A minibinder against OmpA from Bacteroidales

Let me begin with an isoleucine. It sat on a helix of our target, the major outer membrane protein OmpA from Bacteroidales, a greasy side chain among mostly polar and positively charged neighbors.

This was the target sequence: MVVEQPKPAPVVEQPQPKKEVVVEPMKQNIFFAINSAKIQDDQQSKIASLVDYMEKHPAAKVSVTGYADVDTGNPRINSKLSEKRANNVAEALKAKGIAADRIKVDYKGDTVQPYNTPKENRVSICIAE

And this was the starting design, a helical binder of 78 residues: MSVAERLAEIFRQVEELAQEFEDAGMYEEAYELYERFFEIRLDHEDELSDEDEDWYIRTLDRRFRRYKRLIEEARRRQ

Predicted starting complex, target first:
């Protein structure tokens, strides 16, 4: 005659403190058409990736830095254009639920060319970490 | 009146005033008018058709290049 033993109750673990090793930053380049700050449809998956990263890493912040290529326009309008490019990305992140205090916005106009081609310098560079 | 129609009306007025400045040799003032319109258009960019947006982008680029040349030429004559 086999006597069945009661199943042990599940062990409820207490939450462990969240001390994390530095996670690899996420970098996304949001590219723009010439003289435009509109976030094009083909760039939207990059916004979604940043949001997913920020949701998975509640302590993470994102820096968004806008740029304009030096070969188009002038320094004054390129300053404004780069600002709008950064702000449009920040607004897109906020619209998807990222708190404003987790988003740092900066812009460089055409004073810094992070890449080698004008097309690549029409960009908002996002670094989440 | 739509934002696109209002922008078109503003642009015509900018062109008229910029021409008056140009005729008076006031090239920097004409240039600044087009800079101001560029900023207004940029703030309303999402409310424009792709065709209107492309037209403004090309037209403003030509106007900026023209007035930069005129300003430079006027300065060299001084």
């Amino acid at each position: 005659m086999v006597v069945e033993q009661p199943k042990p109750a599940p062990v409820v673990e207490q939450p462990q403190p969240k001390k994390e090793v530095v996670v690899e930053p996420m970098k996304q380049n949001i590219f723009f058409a010439i003289n435009s700050a509109k976030i094009q449809d083909d760039q939207q998956s990059k916004i979604a990736s940043l949001v997913d990263y920020m949701e998975k890493h509640p302590a993470a912040k994102v820096s968004v830095t806008g740029y304009a290529d030096v070969d188009t326009g002038n320094p004054r309008i390129n300053s404004k254009l780069s600002e709008k490019r950064a702000n449009n990305v920040a607004e897109a992140l906020k619209a998807k639920g990222i708190a404003a205090d987790r988003i740092k916005v900066d812009y460089k106009g055409d004073t810094v060319q992070p890449y080698n081609t004008p097309k690549e310098n029409r960009v908002s560079i996002c670094i989440a970490e | 009146m739509s934002v696109a129609e209002r922008l078109a009306e503003i642009f015509r007025q900018v062109e008229e005033l910029a021409q008056e400045f140009e005729d008076a040799g006031m090239y920097e003032e004409a240039y600044e008018l087009y800079e101001r319109f560029f900023e207004i258009r940029l703030d309303h960019e999402d409310e424009l058709s792709d065709e209107d947006e492309d037209w403004y982008i090309r037209t403003l680029d030509r106007r900026f290049r023209r007035y930069k040349r005129l300003i430079e030429e006027a300065r060299r004559r001084q």

Every structure and every verdict on binding here came from computation, and none was measured.

That isoleucine, I77, shared its helix with R76, K80, L81 and K84. Target loops running from I34 to K38 and from D71 to N74 completed the site, which the binder faced with its second and third helices. Each mutant was made from the best design so far and compared with it.

1. We start with A24L, on the binder's first helix, where alanine had no lasting contact with OmpA. In this mutant, predicted recognition of the target was about equal to that of the starting design, which stayed in place. Leucine also made no steady contact, which probably explains the indifference.

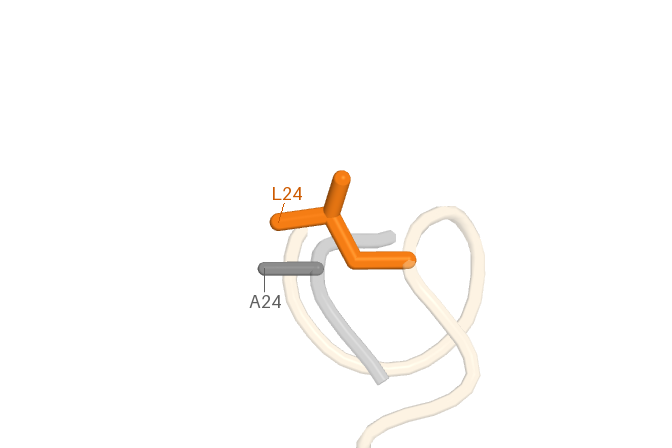
The A24L change, with no target residue near enough to draw; close-ups show old side chains in gray, new ones in orange and target residues in blue. The close-ups each come from a single predicted structure, whose polar contacts are dashed; the description keeps to bonds found in a majority of the models.

2. Next came L42W, on the second helix, where leucine rested against the target's K80, L81 and K84. The way I read the prediction, this was a large loss for binding. The binder could not be placed reliably, so I can only infer that tryptophan was too bulky for the space.

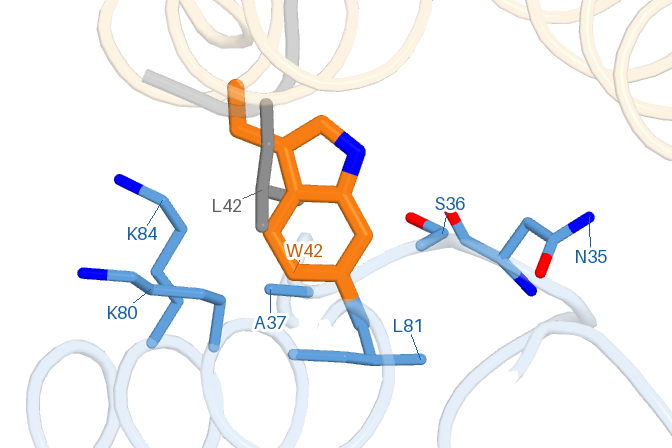
L42W, with target residues including K80, L81 and K84.

3. L42Y put tyrosine in place of that same leucine against the target helix. The computed outcome was a greatly destabilized complex, with no trustworthy arrangement to inspect. Either the rigid ring or its polar hydroxyl might have been responsible.

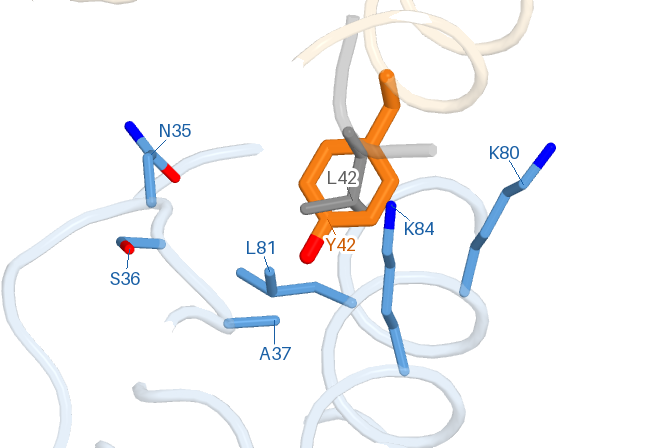
L42Y, shown with the target's N35 to A37, K80, L81 and K84.

4. L42F offered K80, L81 and K84 a ring without the hydroxyl. Introducing it sharply lowered predicted affinity, and again no dependable structure emerged. All three aromatics had failed, which suggested that leucine's size and shape mattered beyond simple hydrophobicity. Leucine stayed.

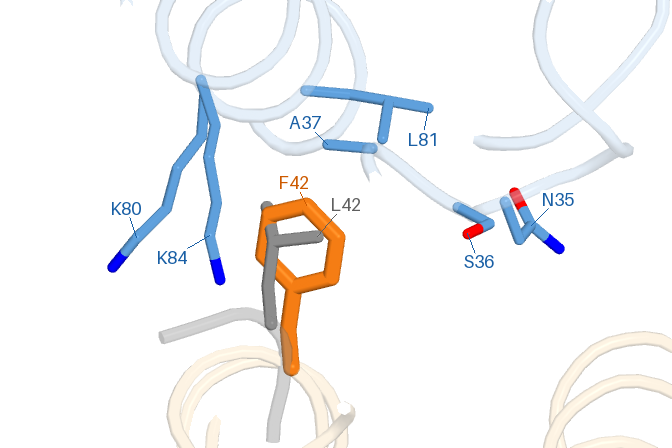
L42F beside the target's K80, L81 and K84.

5. E35Q/E39R/D43G changed three acids on the second helix. E35 had hydrogen-bonded to the target's N74 and leaned on I77, while E39 and D43 only grazed K80 and K84, respectively. In this mutant, modelled recognition was far poorer than in the best design so far, and the binder's placement was uncertain. Losing negative charge opposite a basic helix could have hurt, as could a helix-loosening glycine, but I cannot separate the causes.

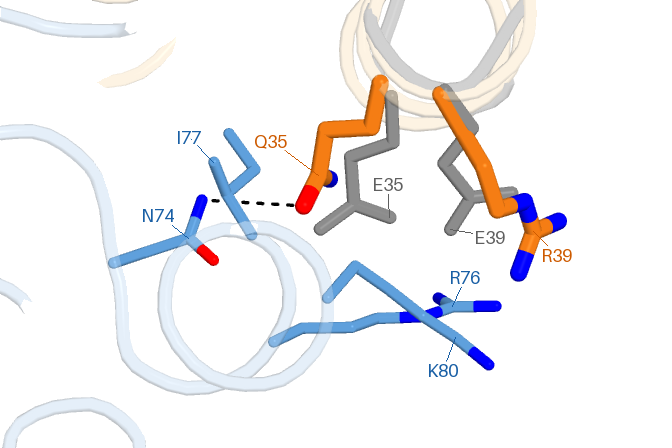
E35Q and E39R, with the target's N74, R76, I77 and K80.

6. A24L/E53L/E72A combined the first change with two on the third helix. Of the old residues, E53 brushed the target's S36, and the others had no steady partner. As I see it, this was a predicted gain for binding, and all three changes were carried forward. L53 only skimmed S36 and K38, while L24 and A72 made no lasting contact, so the contacts did not explain the gain. A24L alone had been neutral, but neither of its companions was tested separately.

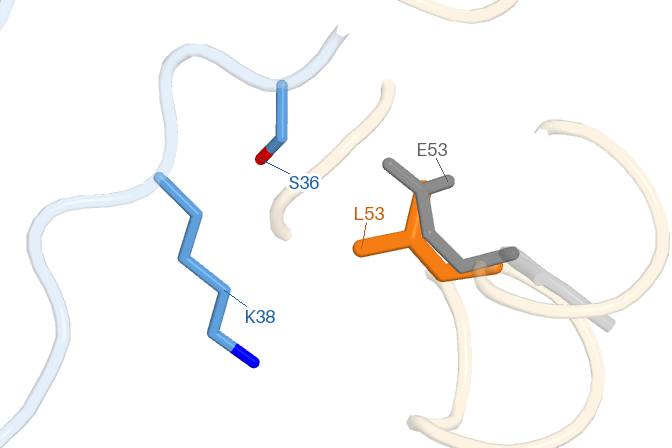
E53L, with the target's S36 and K38.

7. Y31F/E45L/F64W reached across the interface. The binder's Y31 had hydrogen-bonded to N74, and F64 had touched I77. E45 had lain along the target loop, hydrogen-bonding to S36 and the backbone of A37 and K38. The predicted outcome was a much less stable complex, with no reliable geometry. I suspect E45L, since a leucine side chain cannot accept hydrogen bonds, but that change was never isolated.

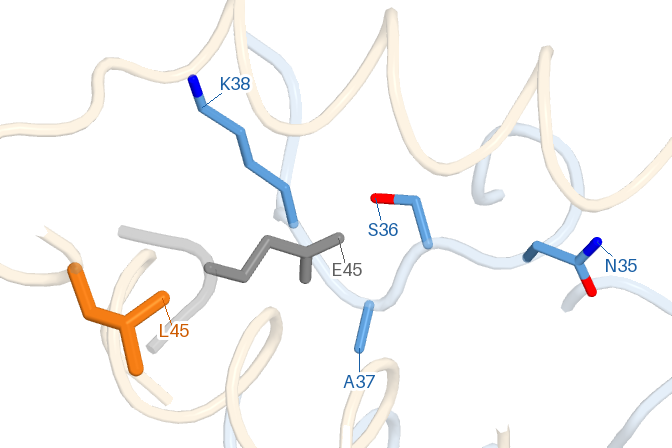
E45L laid onto the earlier design's pose, with the target's N35 to K38.

8. E35D/L42S/K68G shortened three binder side chains. E35 by now formed a salt bridge with R76 besides meeting N74 and I77, L42 lay against L81 and K84, and K68 hydrogen-bonded to the backbone of G73. Introducing these changes greatly lowered expected affinity and left the binding arrangement unresolved. The shorter residues may have fallen short of their partners, though the blame could not be apportioned.

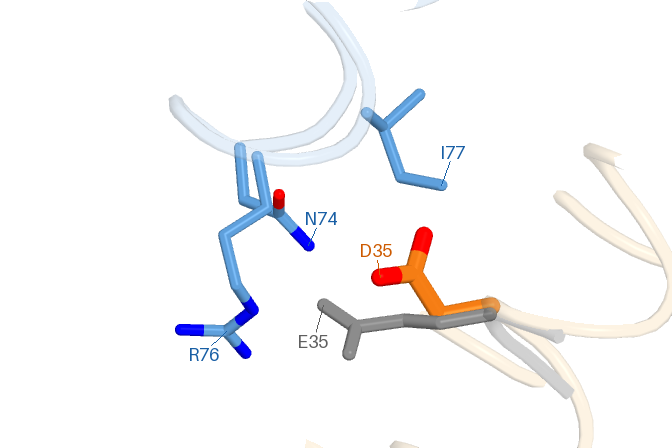
E35D superimposed on the earlier design's pose, with the target's N74, R76 and I77.

9. F38Y added a hydroxyl to a second-helix ring that nestled against the target's N35 and I77. In this mutant, predicted recognition was far poorer than in the best design so far. The binder shifted, and Y38 had no stable contact with the target. Perhaps the original niche had neither room nor a partner for the hydroxyl.

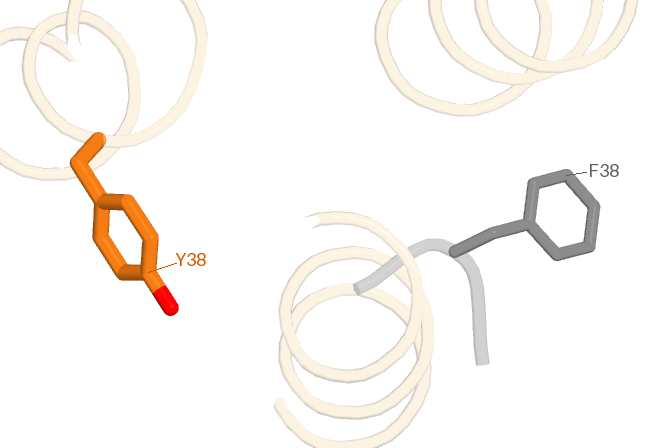
F38Y, with the old binder laid onto the new pose and no target residue close enough to draw.

10. F38H tried a smaller, polar ring where phenylalanine met N35 and I77. To my eye, the prediction showed a heavy loss for binding. No convincing complex emerged, but together with tyrosine, the result suggested that this spot preferred a wholly nonpolar side chain.

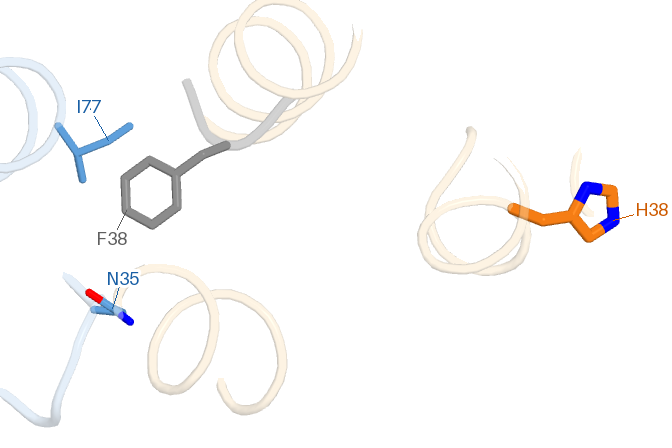
F38H laid onto the earlier design's pose, with the target's N35 and I77.

11. E20R reversed a charge on the first helix, where glutamate had no regular target partner. The computed outcome was an essentially unchanged stability for the complex, and the change was not kept. Arginine found no partner either, presumably because it lay too far from the site.

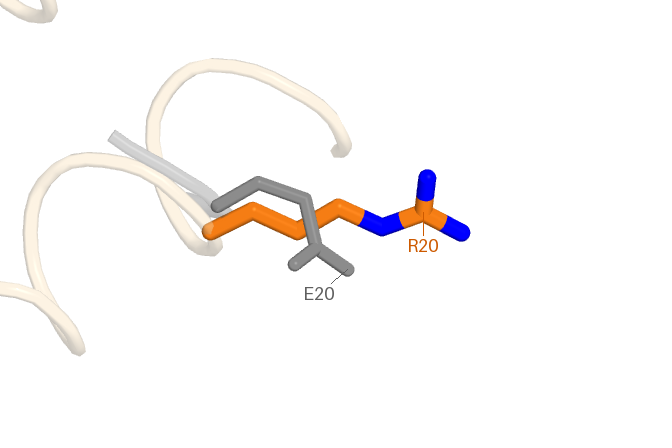
E20R, with no target residue within drawing distance.

12. E35M replaced the binder glutamate that engaged N74, R76 and I77. Introducing it lowered predicted affinity, so glutamate stayed. Methionine still touched I77 but gave up the hydrogen bond and salt bridge. The binder's E32 now paired with R76 and E39 met I77, while Y31 lost N74, E45 lost its packing against S36, and F64 lost I77. Hydrophobic contact apparently could not replace the carboxylate's polar links.

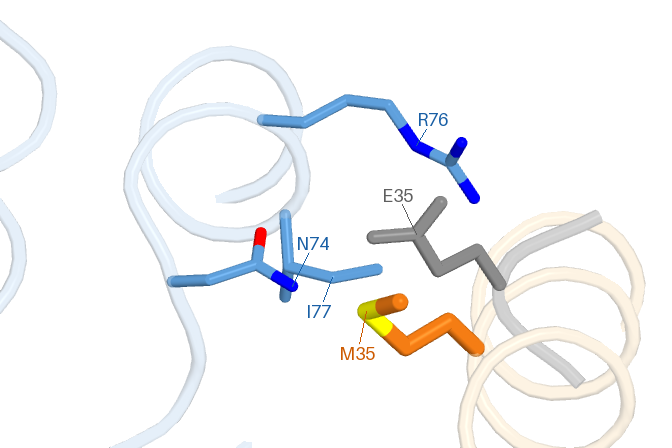
E35M among the target's N74, R76 and I77.

13. F64K put lysine on the third helix, where phenylalanine had lain against I77. In this mutant, modelled recognition was much poorer than in the best design so far. Lysine made no lasting contact, and although the binder's E39 reached I77, the hydrogen bonds from Y31 to N74 and from K68 to G73 disappeared. The ring had probably both covered I77 and steadied the neighboring contacts.

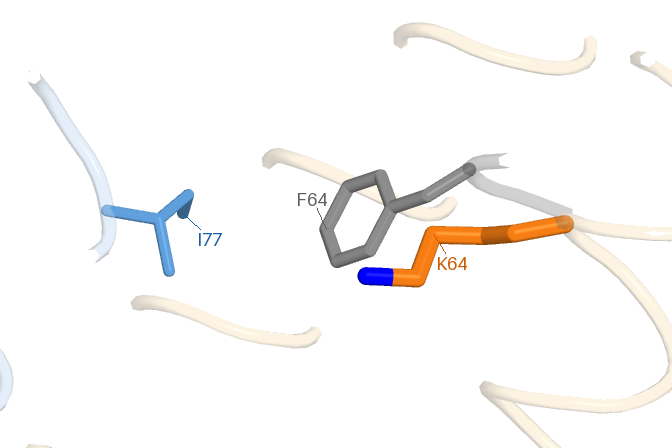
F64K and the target's I77.

14. I57N changed a third-helix isoleucine that touched the target's N35. The way I see it, this was a gain for predicted binding, and it was carried forward. N57 met both I34 and N35, with a backbone hydrogen bond to N35. The binder's F38 also reached L81 and D61 reached I34, though E45 stopped packing against K38. A polar residue seemed to let the helix settle better against this loop.

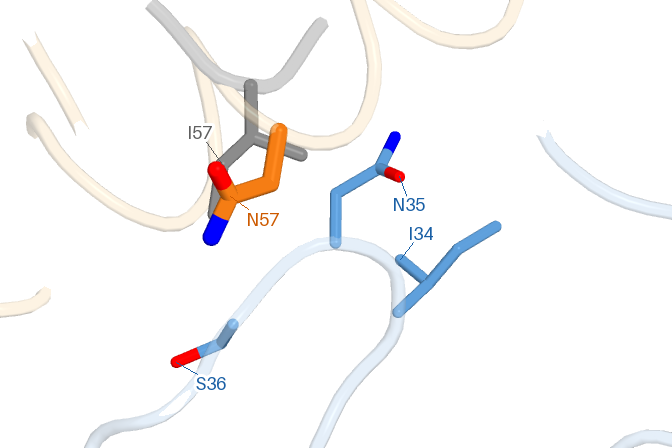
I57N beside the target's I34, N35 and S36.

15. F38M returned to the binder ring that now contacted N35, I77 and L81. The predicted outcome was a destabilized complex, and phenylalanine remained. Methionine kept the same partners, although the binder's L42 lost touch with K84. The setback was milder than with the polar rings, so I infer that nonpolar character helped, while a flat, rigid ring filled the space best.

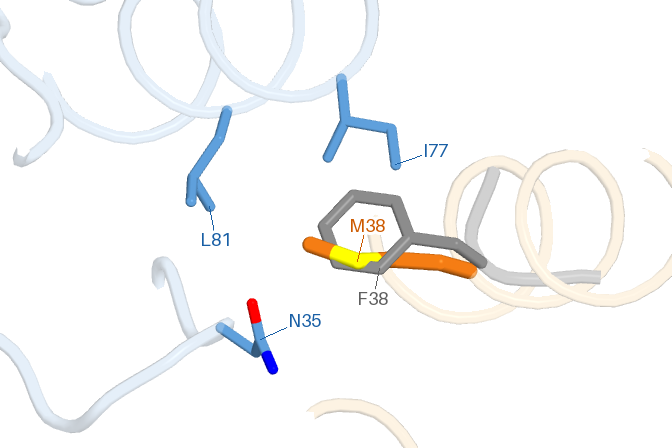
F38M, with the target's N35, I77 and L81.

16. Y31M replaced the second-helix tyrosine that hydrogen-bonded to N74. Introducing it raised predicted affinity, and the change was kept. Methionine only brushed N74 and R76, while the binder's F64 gained contact with G73. The tyrosine's hydrogen bond was evidently dispensable, and a flexible side chain may have let the target loop sit closer.

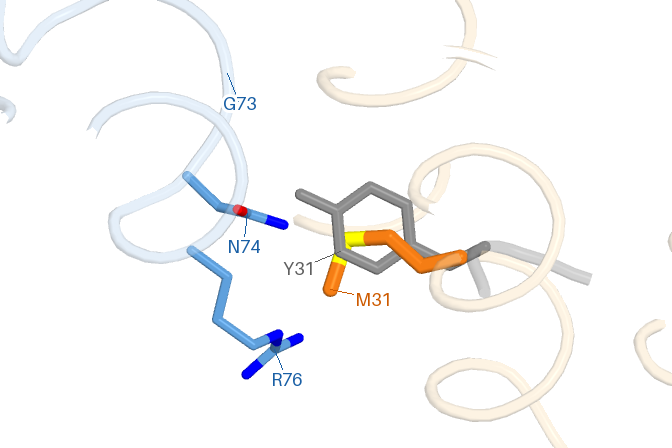
Y31M near the target's G73, N74 and R76.

That mutant was the best overall. It carried A24L/Y31M/E53L/I57N/E72A and was predicted to bind far better than the start, with a confidently modelled interface.

This was its sequence: MSVAERLAEIFRQVEELAQEFEDLGMYEEAMELYERFFEIRLDHEDELSDEDLDWYNRTLDRRFRRYKRLIAEARRRQ

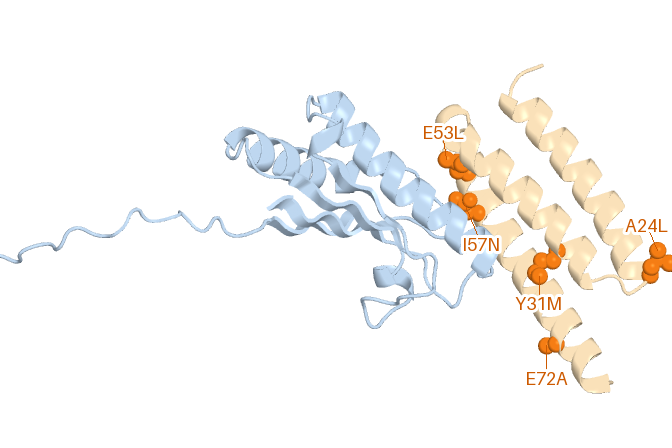
The whole final complex, with the target pale blue, the binder pale orange and side chains that differ from the start as orange spheres.

So what did this target want? The predictions favored a nonpolar center on the binder: F38 against N35, I77 and L81, F64 against G73 and I77, and a compact L42 against L81 and K84. Around it, they favored glutamate at 35 for N74 and R76, asparagine at 57 for I34 and N35, and methionine over tyrosine at 31. The best model also held the target's loop backbones through the binder's R41, E45, R65 and K68, and paired D50 with K38, although none of these was tested alone.

The predictions argued against aromatics at binder position 42, polar rings or methionine at 38, lysine at 64, and trading the acid at 35 for methionine. Overall, they favored closely fitted nonpolar side chains over I77 and L81, with polar partners for the loops and basic residues around them.